# Side-chain swaps in a minibinder against a DUF4174 protein

The target is a DUF4174 domain-containing protein from Flavobacteriaceae.

Target sequence: MVVETQNNIIRSGFILIGILMINYAHGQDLNKHLWENRVVLIMTQNQDSKDYQDQIAEFYKFPSELKERKMLIYHVLPQRYTLINDAVDPEQNEWVSSSALFDKFARKNVDFKVVLIGLDGGNKLEKNGLLSAEELFGTIDSMPMRRAELNKKRNR

Starting binder sequence: SELAEFERLVDEIDDGKPSASPLEIAKFARRANKLLRSGSLSGKEKKAAEYYLEKMSKYLRFVLDFQ

Modelled complex:
Amino acid sequence: MVVETQNNIIRSGFILIGILMINYAHGQDLNKHLWENRVVLIMTQNQDSKDYQDQIAEFYKFPSELKERKMLIYHVLPQRYTLINDAVDPEQNEWVSSSALFDKFARKNVDFKVVLIGLDGGNKLEKNGLLSAEELFGTIDSMPMRRAELNKKRNR
Amino acid sequence: SELAEFERLVDEIDDGKPSASPLEIAKFARRANKLLRSGSLSGKEKKAAEYYLEKMSKYLRFVLDFQ
Repeated sequence: MVVETQNNIIRSGFILIGILMINYAHGQDLNKHLWENRVVLIMTQNQDSKDYQDQIAEFYKFPSELKERKMLIYHVLPQRYTLINDAVDPEQNEWVSSSALFDKFARKNVDFKVVLIGLDGGNKLEKNGLLSAEELFGTIDSMPMRRAELNKKRNR
Repeated sequence: SELAEFERLVDEIDDGKPSASPLEIAKFARRANKLLRSGSLSGKEKKAAEYYLEKMSKYLRFVLDFQ
């Protein structure tokens, strides 16, 4: 009797949470990174484009700085995406067949877009052109949790 | 247990007076997310952990404007 009552309450709350999670779950492919990593999505129609190649080259110059900020980089095409991090060889990427990231974050039909997603899973920065490492790091370093991490390291 | 720790924190959040700082709550959220990914939870435990993670995340988004 009590277990069934608790189950009904849990099921009712789960239905409500499930509805909210479904709306939030259009970013569900990234939920595993919540509160653990910051994410950059590099979205392109064509990996041969200059904007895409310039963006890859820009971030490739700063591997330690990206790692220090717990950055993950996703390469996103309309129908597939892949994650590249410092532990995985970029040339041996495992691609996921899915339009979910492109549909959610490139909402308009754009040739190129870069999105920064914070620790909380929210969109923090969007650009339809090159996102410089300087702007990326400046944005992240202004975040309260990043500043708290830096102050703790520096504090004597 | 970790689920019991999360429940106590979520109860404090619901009461509006968590003793843990936002940085500490973020560590709990990270732990909840790692636990969910571990594959070690039963169906009921998984649903509970998902609920606790969502409650902690909602609170953090409310108290921290830009993360």

Binding has not been measured, and every structure and outcome here is a computed prediction.

1. What happens when the binder's second helix receives p.Leu23Thr + p.Ala29Glu? The pair is predicted to weaken binding greatly. In the starting design, Leu23 rests against target Met145 and Ala29 against target Trp35. The candidate cannot be placed reliably, so its contacts are unknown, but polar groups probably suit these hydrophobic partners poorly.

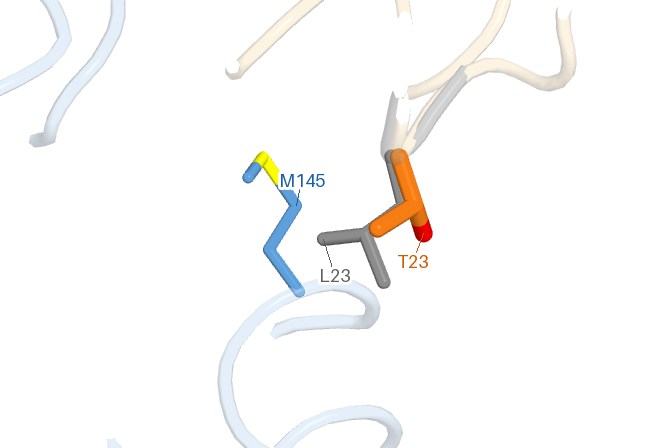
The p.Leu23Thr swap near target Met145, overlaid on the earlier pose, with the old side chain gray, the new one orange and the target blue. Throughout, dashed lines are the polar contacts of just the one model drawn; some don't hold up in repeat predictions, and the text doesn't count them.

2. How does the binder fare with p.Arg61Ser + p.Gln67Ala, in its third helix and tail? It is inferior by the score, and its position becomes uncertain. Arg61 hydrogen-bonds to the backbone of target Asp120, while Gln67 bonds to that of target Met145 and lies against target Asp120, Pro144 and Met145. Serine may lack the reach, and alanine has no side-chain group for hydrogen bonding.

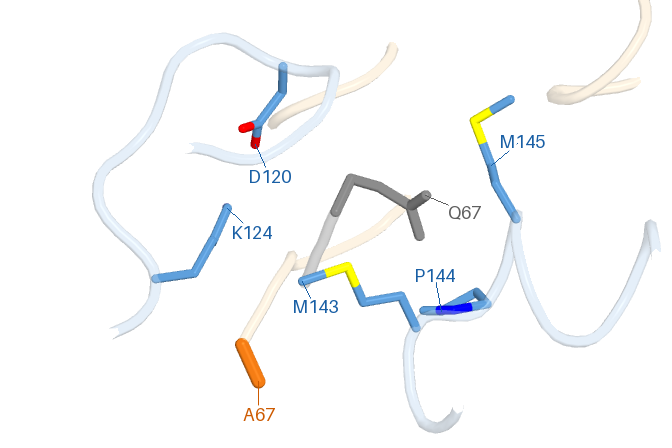
The p.Gln67Ala swap on the earlier pose, near target Asp120, Pro144 and Met145.

3. What about p.Asn33Leu + p.Lys47Asp, in the second and third helices? The calculation strongly disfavors this candidate and settles on no binding mode. Asn33 hydrogen-bonds to the target backbone at Asn31, Lys32 and Leu34, which a leucine side chain cannot do. Lys47 has no lasting target contact, making position 33 the likelier cause, though the swaps are not separated.

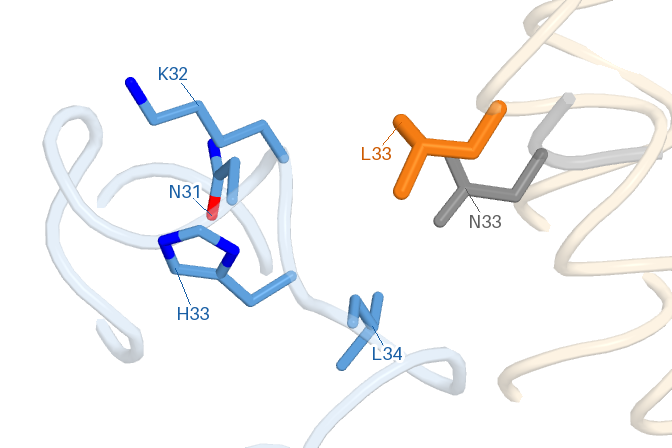
The p.Asn33Leu swap beside target Asn31, Lys32 and Leu34.

4. Does p.Asn33Glu + p.Arg37Trp help or hurt the second helix? The predicted effect is strongly negative, with no dependable complex. Arg37 forms a salt bridge with target Glu36 and bonds to the backbone of target Lys32. Removing its positive charge while replacing the amide of Asn33 with an acid may be a poor match for this patch.

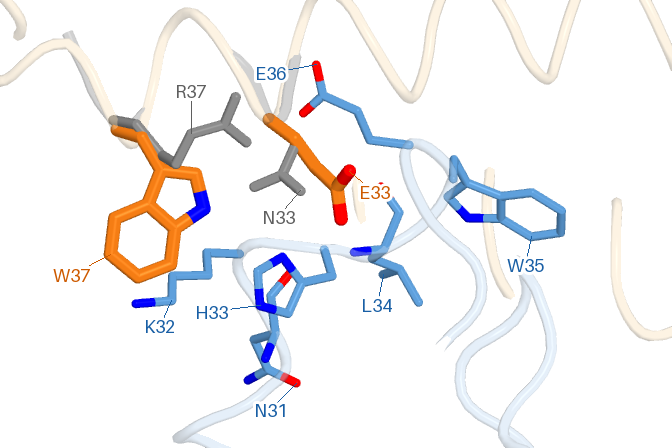
The p.Asn33Glu + p.Arg37Trp pair on the earlier pose, along target Asn31 to Glu36.

5. What follows from p.Arg61Lys + p.Gln67Trp, toward the binder's C-terminus? This candidate is far inferior by the score, and its placement is unresolved. Lysine keeps the charge but may not reproduce arginine's bond to target Asp120. Tryptophan may be too bulky for glutamine's place beside target Pro144 and Met145.

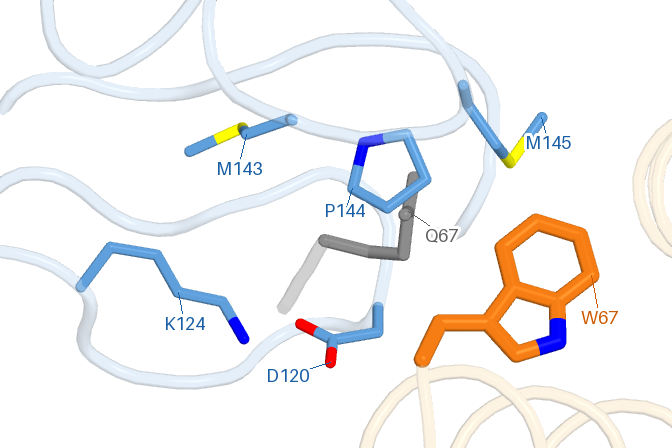
The p.Gln67Trp swap on the earlier pose, near target Asp120, Pro144 and Met145.

6. How do the second-helix neighbors p.Asn33Leu + p.Lys34Arg perform? They are predicted to weaken binding sharply, leaving no trustworthy structure. Arginine could in principle preserve the salt bridge from Lys34 to target Glu36, so suspicion again falls on losing the hydrogen-bonding amide of binder Asn33.

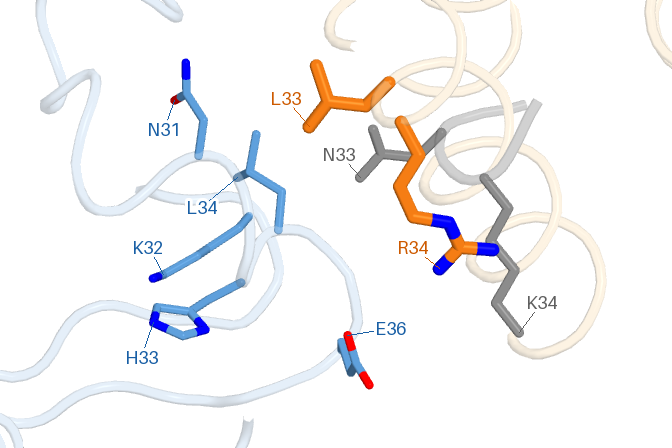
The p.Asn33Leu + p.Lys34Arg pair with target Asn31, Lys32, Leu34 and Glu36.

7. What does p.Asp65Pro + p.Gln67Ser do in the tail? The predicted effect is large and positive. Pro65 grazes target Pro144, whereas Asp65 had no steady partner. Ser67 gives up glutamine's packing but keeps the hydrogen bonds to the target backbone at Leu119 and Met145. The binder shifts, bringing Leu23 against target Glu149 and Lys152, and Arg61 against target Trp35. Meanwhile Ala26 leaves target Met145, and Arg37 loses its hydrogen bond and salt bridge. Proline may stiffen the tail while serine anchors it with less bulk, but neither can be credited alone. Both swaps enter the best design so far.

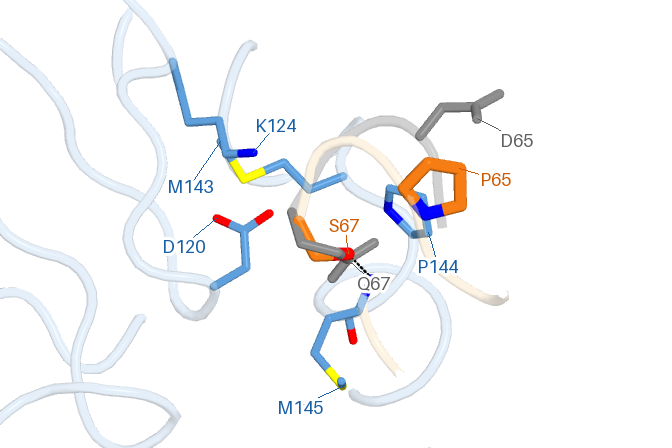
The p.Asp65Pro + p.Gln67Ser pair near target Asp120, Pro144 and Met145.

8. Does p.Ser40Lys, in the loop after the second helix, make a difference? By the score, it is about level with the best design so far. Neither serine nor lysine holds a contact with the target here, which probably explains the indifference. Ser40 stays.

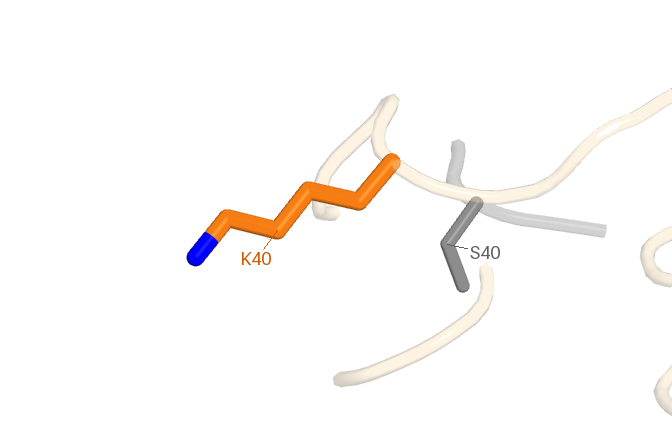
The p.Ser40Lys swap, with no target residue near enough to draw.

9. Where does p.Arg37His + p.Phe66Trp, in the second helix and tail, take the design? The calculation favors it. His37 lies against target Asn31 and Lys32, where arginine reached only Lys32. Trp66 covers target Lys124, Thr139 and Met143, where phenylalanine in the preceding design met only Lys124. Binder Ala26 regains target Met145, and the Ser67 backbone bonds to target Asp120, although Arg61 stops packing there. Broader coverage by either ring could account for the gain, and both swaps are carried forward.

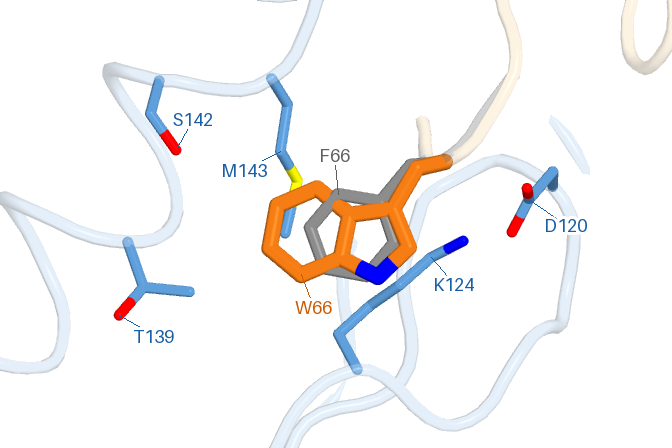
The p.Phe66Trp swap with target Lys124, Thr139 and Met143.

10. What should we expect from p.Arg30Ile + p.Ser57Met, in the second and third helices? Predicted binding is much weaker than for the best design so far, and no clear arrangement emerges. Arg30 lies along target Trp35 and Glu36, while Ser57 both touches and hydrogen-bonds to that tryptophan. Methionine lacks the hydroxyl and may crowd the ring, and branched isoleucine may not follow arginine's path.

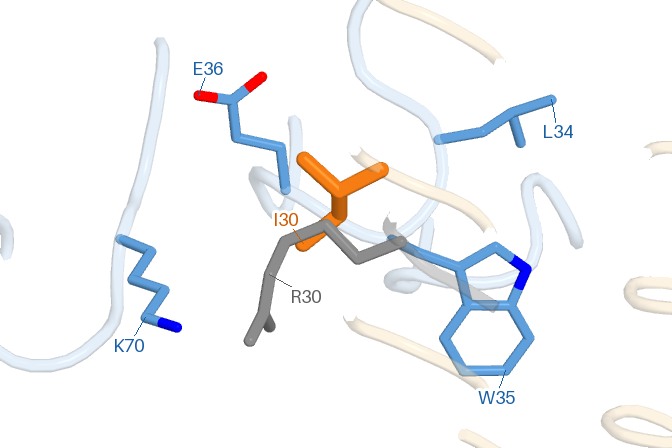
The p.Arg30Ile swap near target Trp35, Glu36 and Lys70.

11. And p.Ala26Ile + p.Ser57Ala, in the same two helices? This pair is heavily disfavored by the calculation, which cannot dock it with confidence. Ala26 sits against target Met145, where isoleucine may not fit. Alanine at binder position 57 cannot hydrogen-bond to target Trp35. Either change could be responsible.

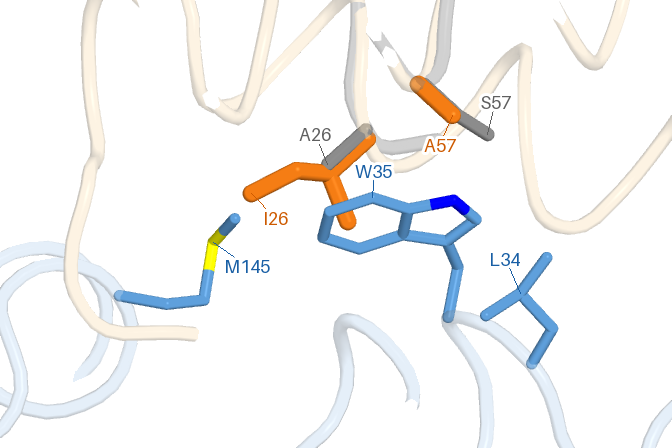
The p.Ala26Ile + p.Ser57Ala pair on the earlier pose, with target Leu34, Trp35 and Met145.

12. What comes of p.His37Arg + p.Arg61His, which trades residues between those helices? The result is far inferior by the score. Arg37 touches target Lys32 but loses histidine's contact with target Asn31. His61 rests on target Asp120, without arginine's bond to that backbone or its contact with target Trp35. Binder Leu23 gains target Met145, apparently too little to compensate. His37 and Arg61 remain.

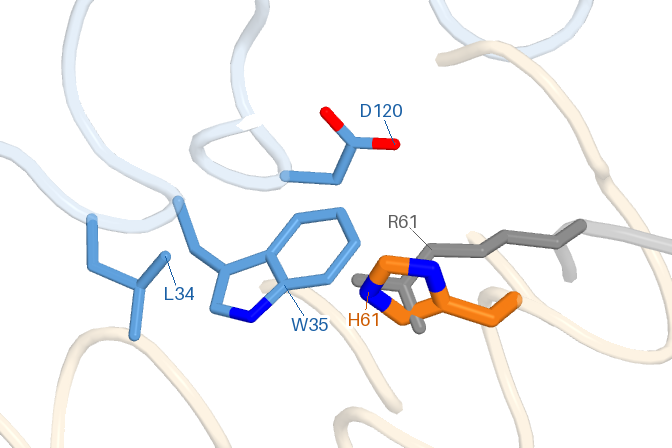
The p.Arg61His swap near target Leu34, Trp35 and Asp120.

13. How much does p.Arg30Lys alone matter in the second helix? The predicted effect is roughly neutral. Lysine lies against target Trp35 and Glu36 as arginine does, suggesting that either long, basic side chain serves. The close approach to the like charge of target Lys70 disappears without evident benefit, and Arg30 is kept.

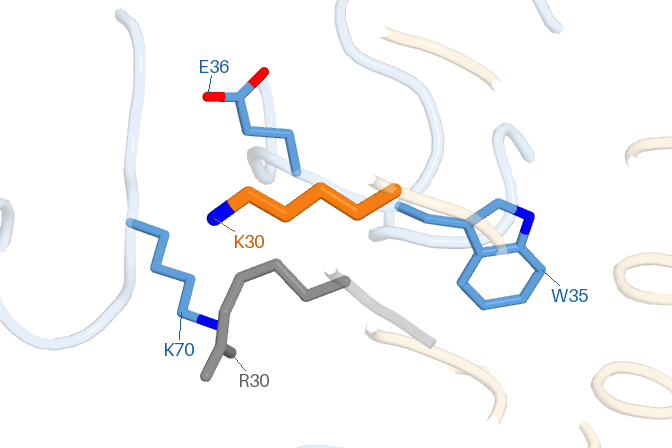
The p.Arg30Lys swap beside target Trp35, Glu36 and Lys70.

14. What of p.Arg30Phe + p.Asn33Glu, one helical turn apart? The calculation disfavors them by a wide margin, and the new contacts cannot be trusted. A rigid ring may fit poorly where arginine runs along target Trp35 and Glu36. Glutamate may also disrupt the bonds from binder position 33 to the target backbone.

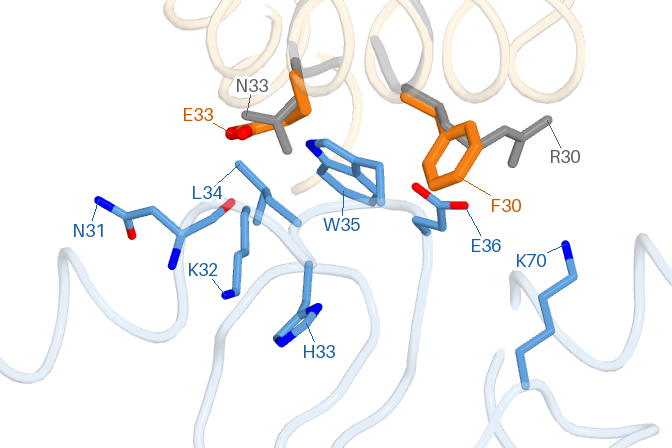
The p.Arg30Phe + p.Asn33Glu pair on the earlier pose, with target Asn31 to Glu36 and Lys70.

15. What does p.Asn33Glu do by itself? It is predicted to weaken binding greatly. Asparagine bonds to the target backbone at Asn31, Lys32 and Leu34, whereas glutamate presses against the first two and bonds only to Lys32. Binder Ala26 also loses target Met145. An amide both donates and accepts hydrogen bonds, while a carboxylate only accepts and leucine's side chain does neither. That difference plausibly contributes to the result of every candidate lacking Asn33.

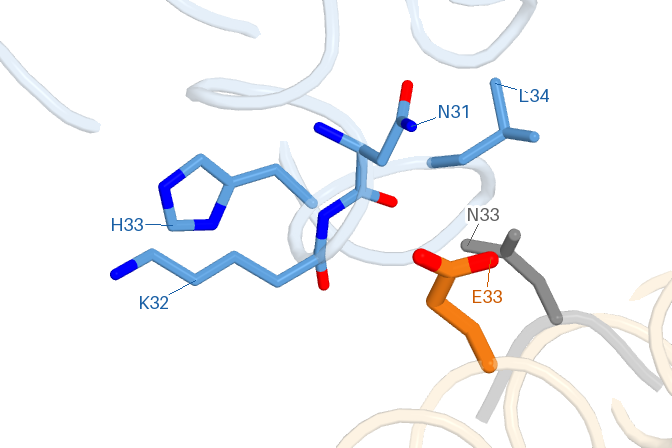
The p.Asn33Glu swap with target Asn31, Lys32 and Leu34.

16. How does p.Leu60Phe + p.Trp66Ile play out in the third helix and tail? Its predicted effect is sharply negative, and the binder finds no convincing position. Leu60 adjoins target Trp35, where phenylalanine might be cramped. Isoleucine is probably too small to span target Lys124, Thr139 and Met143 as Trp66 does.

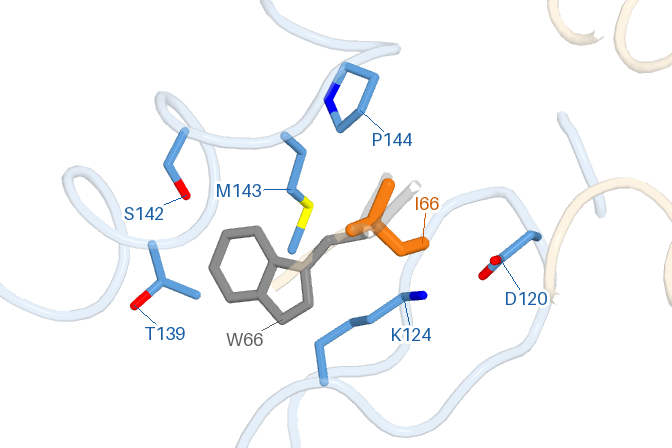
The p.Trp66Ile swap near target Lys124, Thr139 and Met143.

17. What happens with p.Leu53Phe in the third helix? It is predicted to strengthen binding. Leucine touches only target Leu34, while phenylalanine reaches both Leu34 and Trp35. The larger, flat ring appears to cover this hydrophobic patch more fully, and the swap is kept.

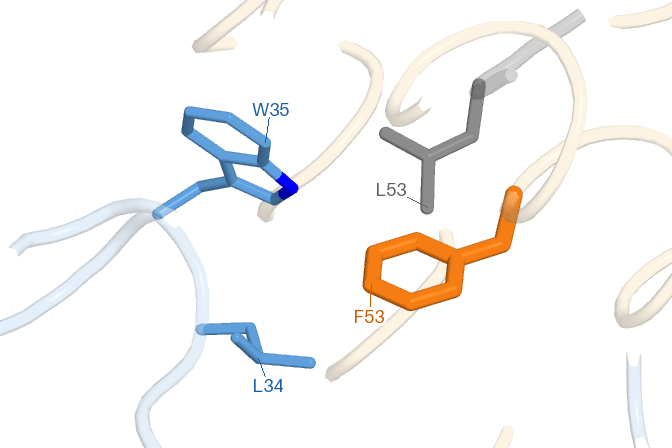
The p.Leu53Phe swap beside target Leu34 and Trp35.

The best design overall is candidate 17, which carries p.Arg37His + p.Leu53Phe + p.Asp65Pro + p.Phe66Trp + p.Gln67Ser. It is far superior to the start by the score, and its interface is predicted with confidence.

Final binder sequence: SELAEFERLVDEIDDGKPSASPLEIAKFARRANKLLHSGSLSGKEKKAAEYYFEKMSKYLRFVLPWS

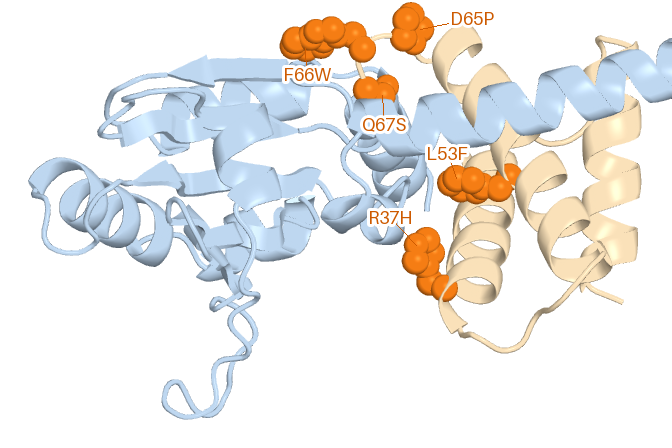
The whole final complex, with the target pale blue, the binder pale orange and side chains that differ from the start as orange spheres.

What, then, does this target want from a binder? The predictions favor a close fit around target Trp35, supplied by binder Ala29, Ser57, Leu60 and Arg61, a long basic residue at 30, and an aromatic ring at 53. Next to that cluster, they favor asparagine at binder position 33, bonding to the target backbone at Asn31 and Lys32. Binder His37 rests on those same residues, and Lys34 pairs with target Glu36.

In the tail, the favored designs combine proline at 65, a broad ring at 66 across target Lys124, Thr139 and Met143, and a small polar residue at 67 that bonds to the backbone of target Met145. These arrive in paired swaps, so their individual shares are uncertain.

The clearest thing to avoid, by the calculation, is replacing binder Asn33. Paired swaps also argue, less directly, against removing the Ser57 hydroxyl, replacing Arg61, shrinking Trp66, or putting an acid at 29 or a bulky ring at 67.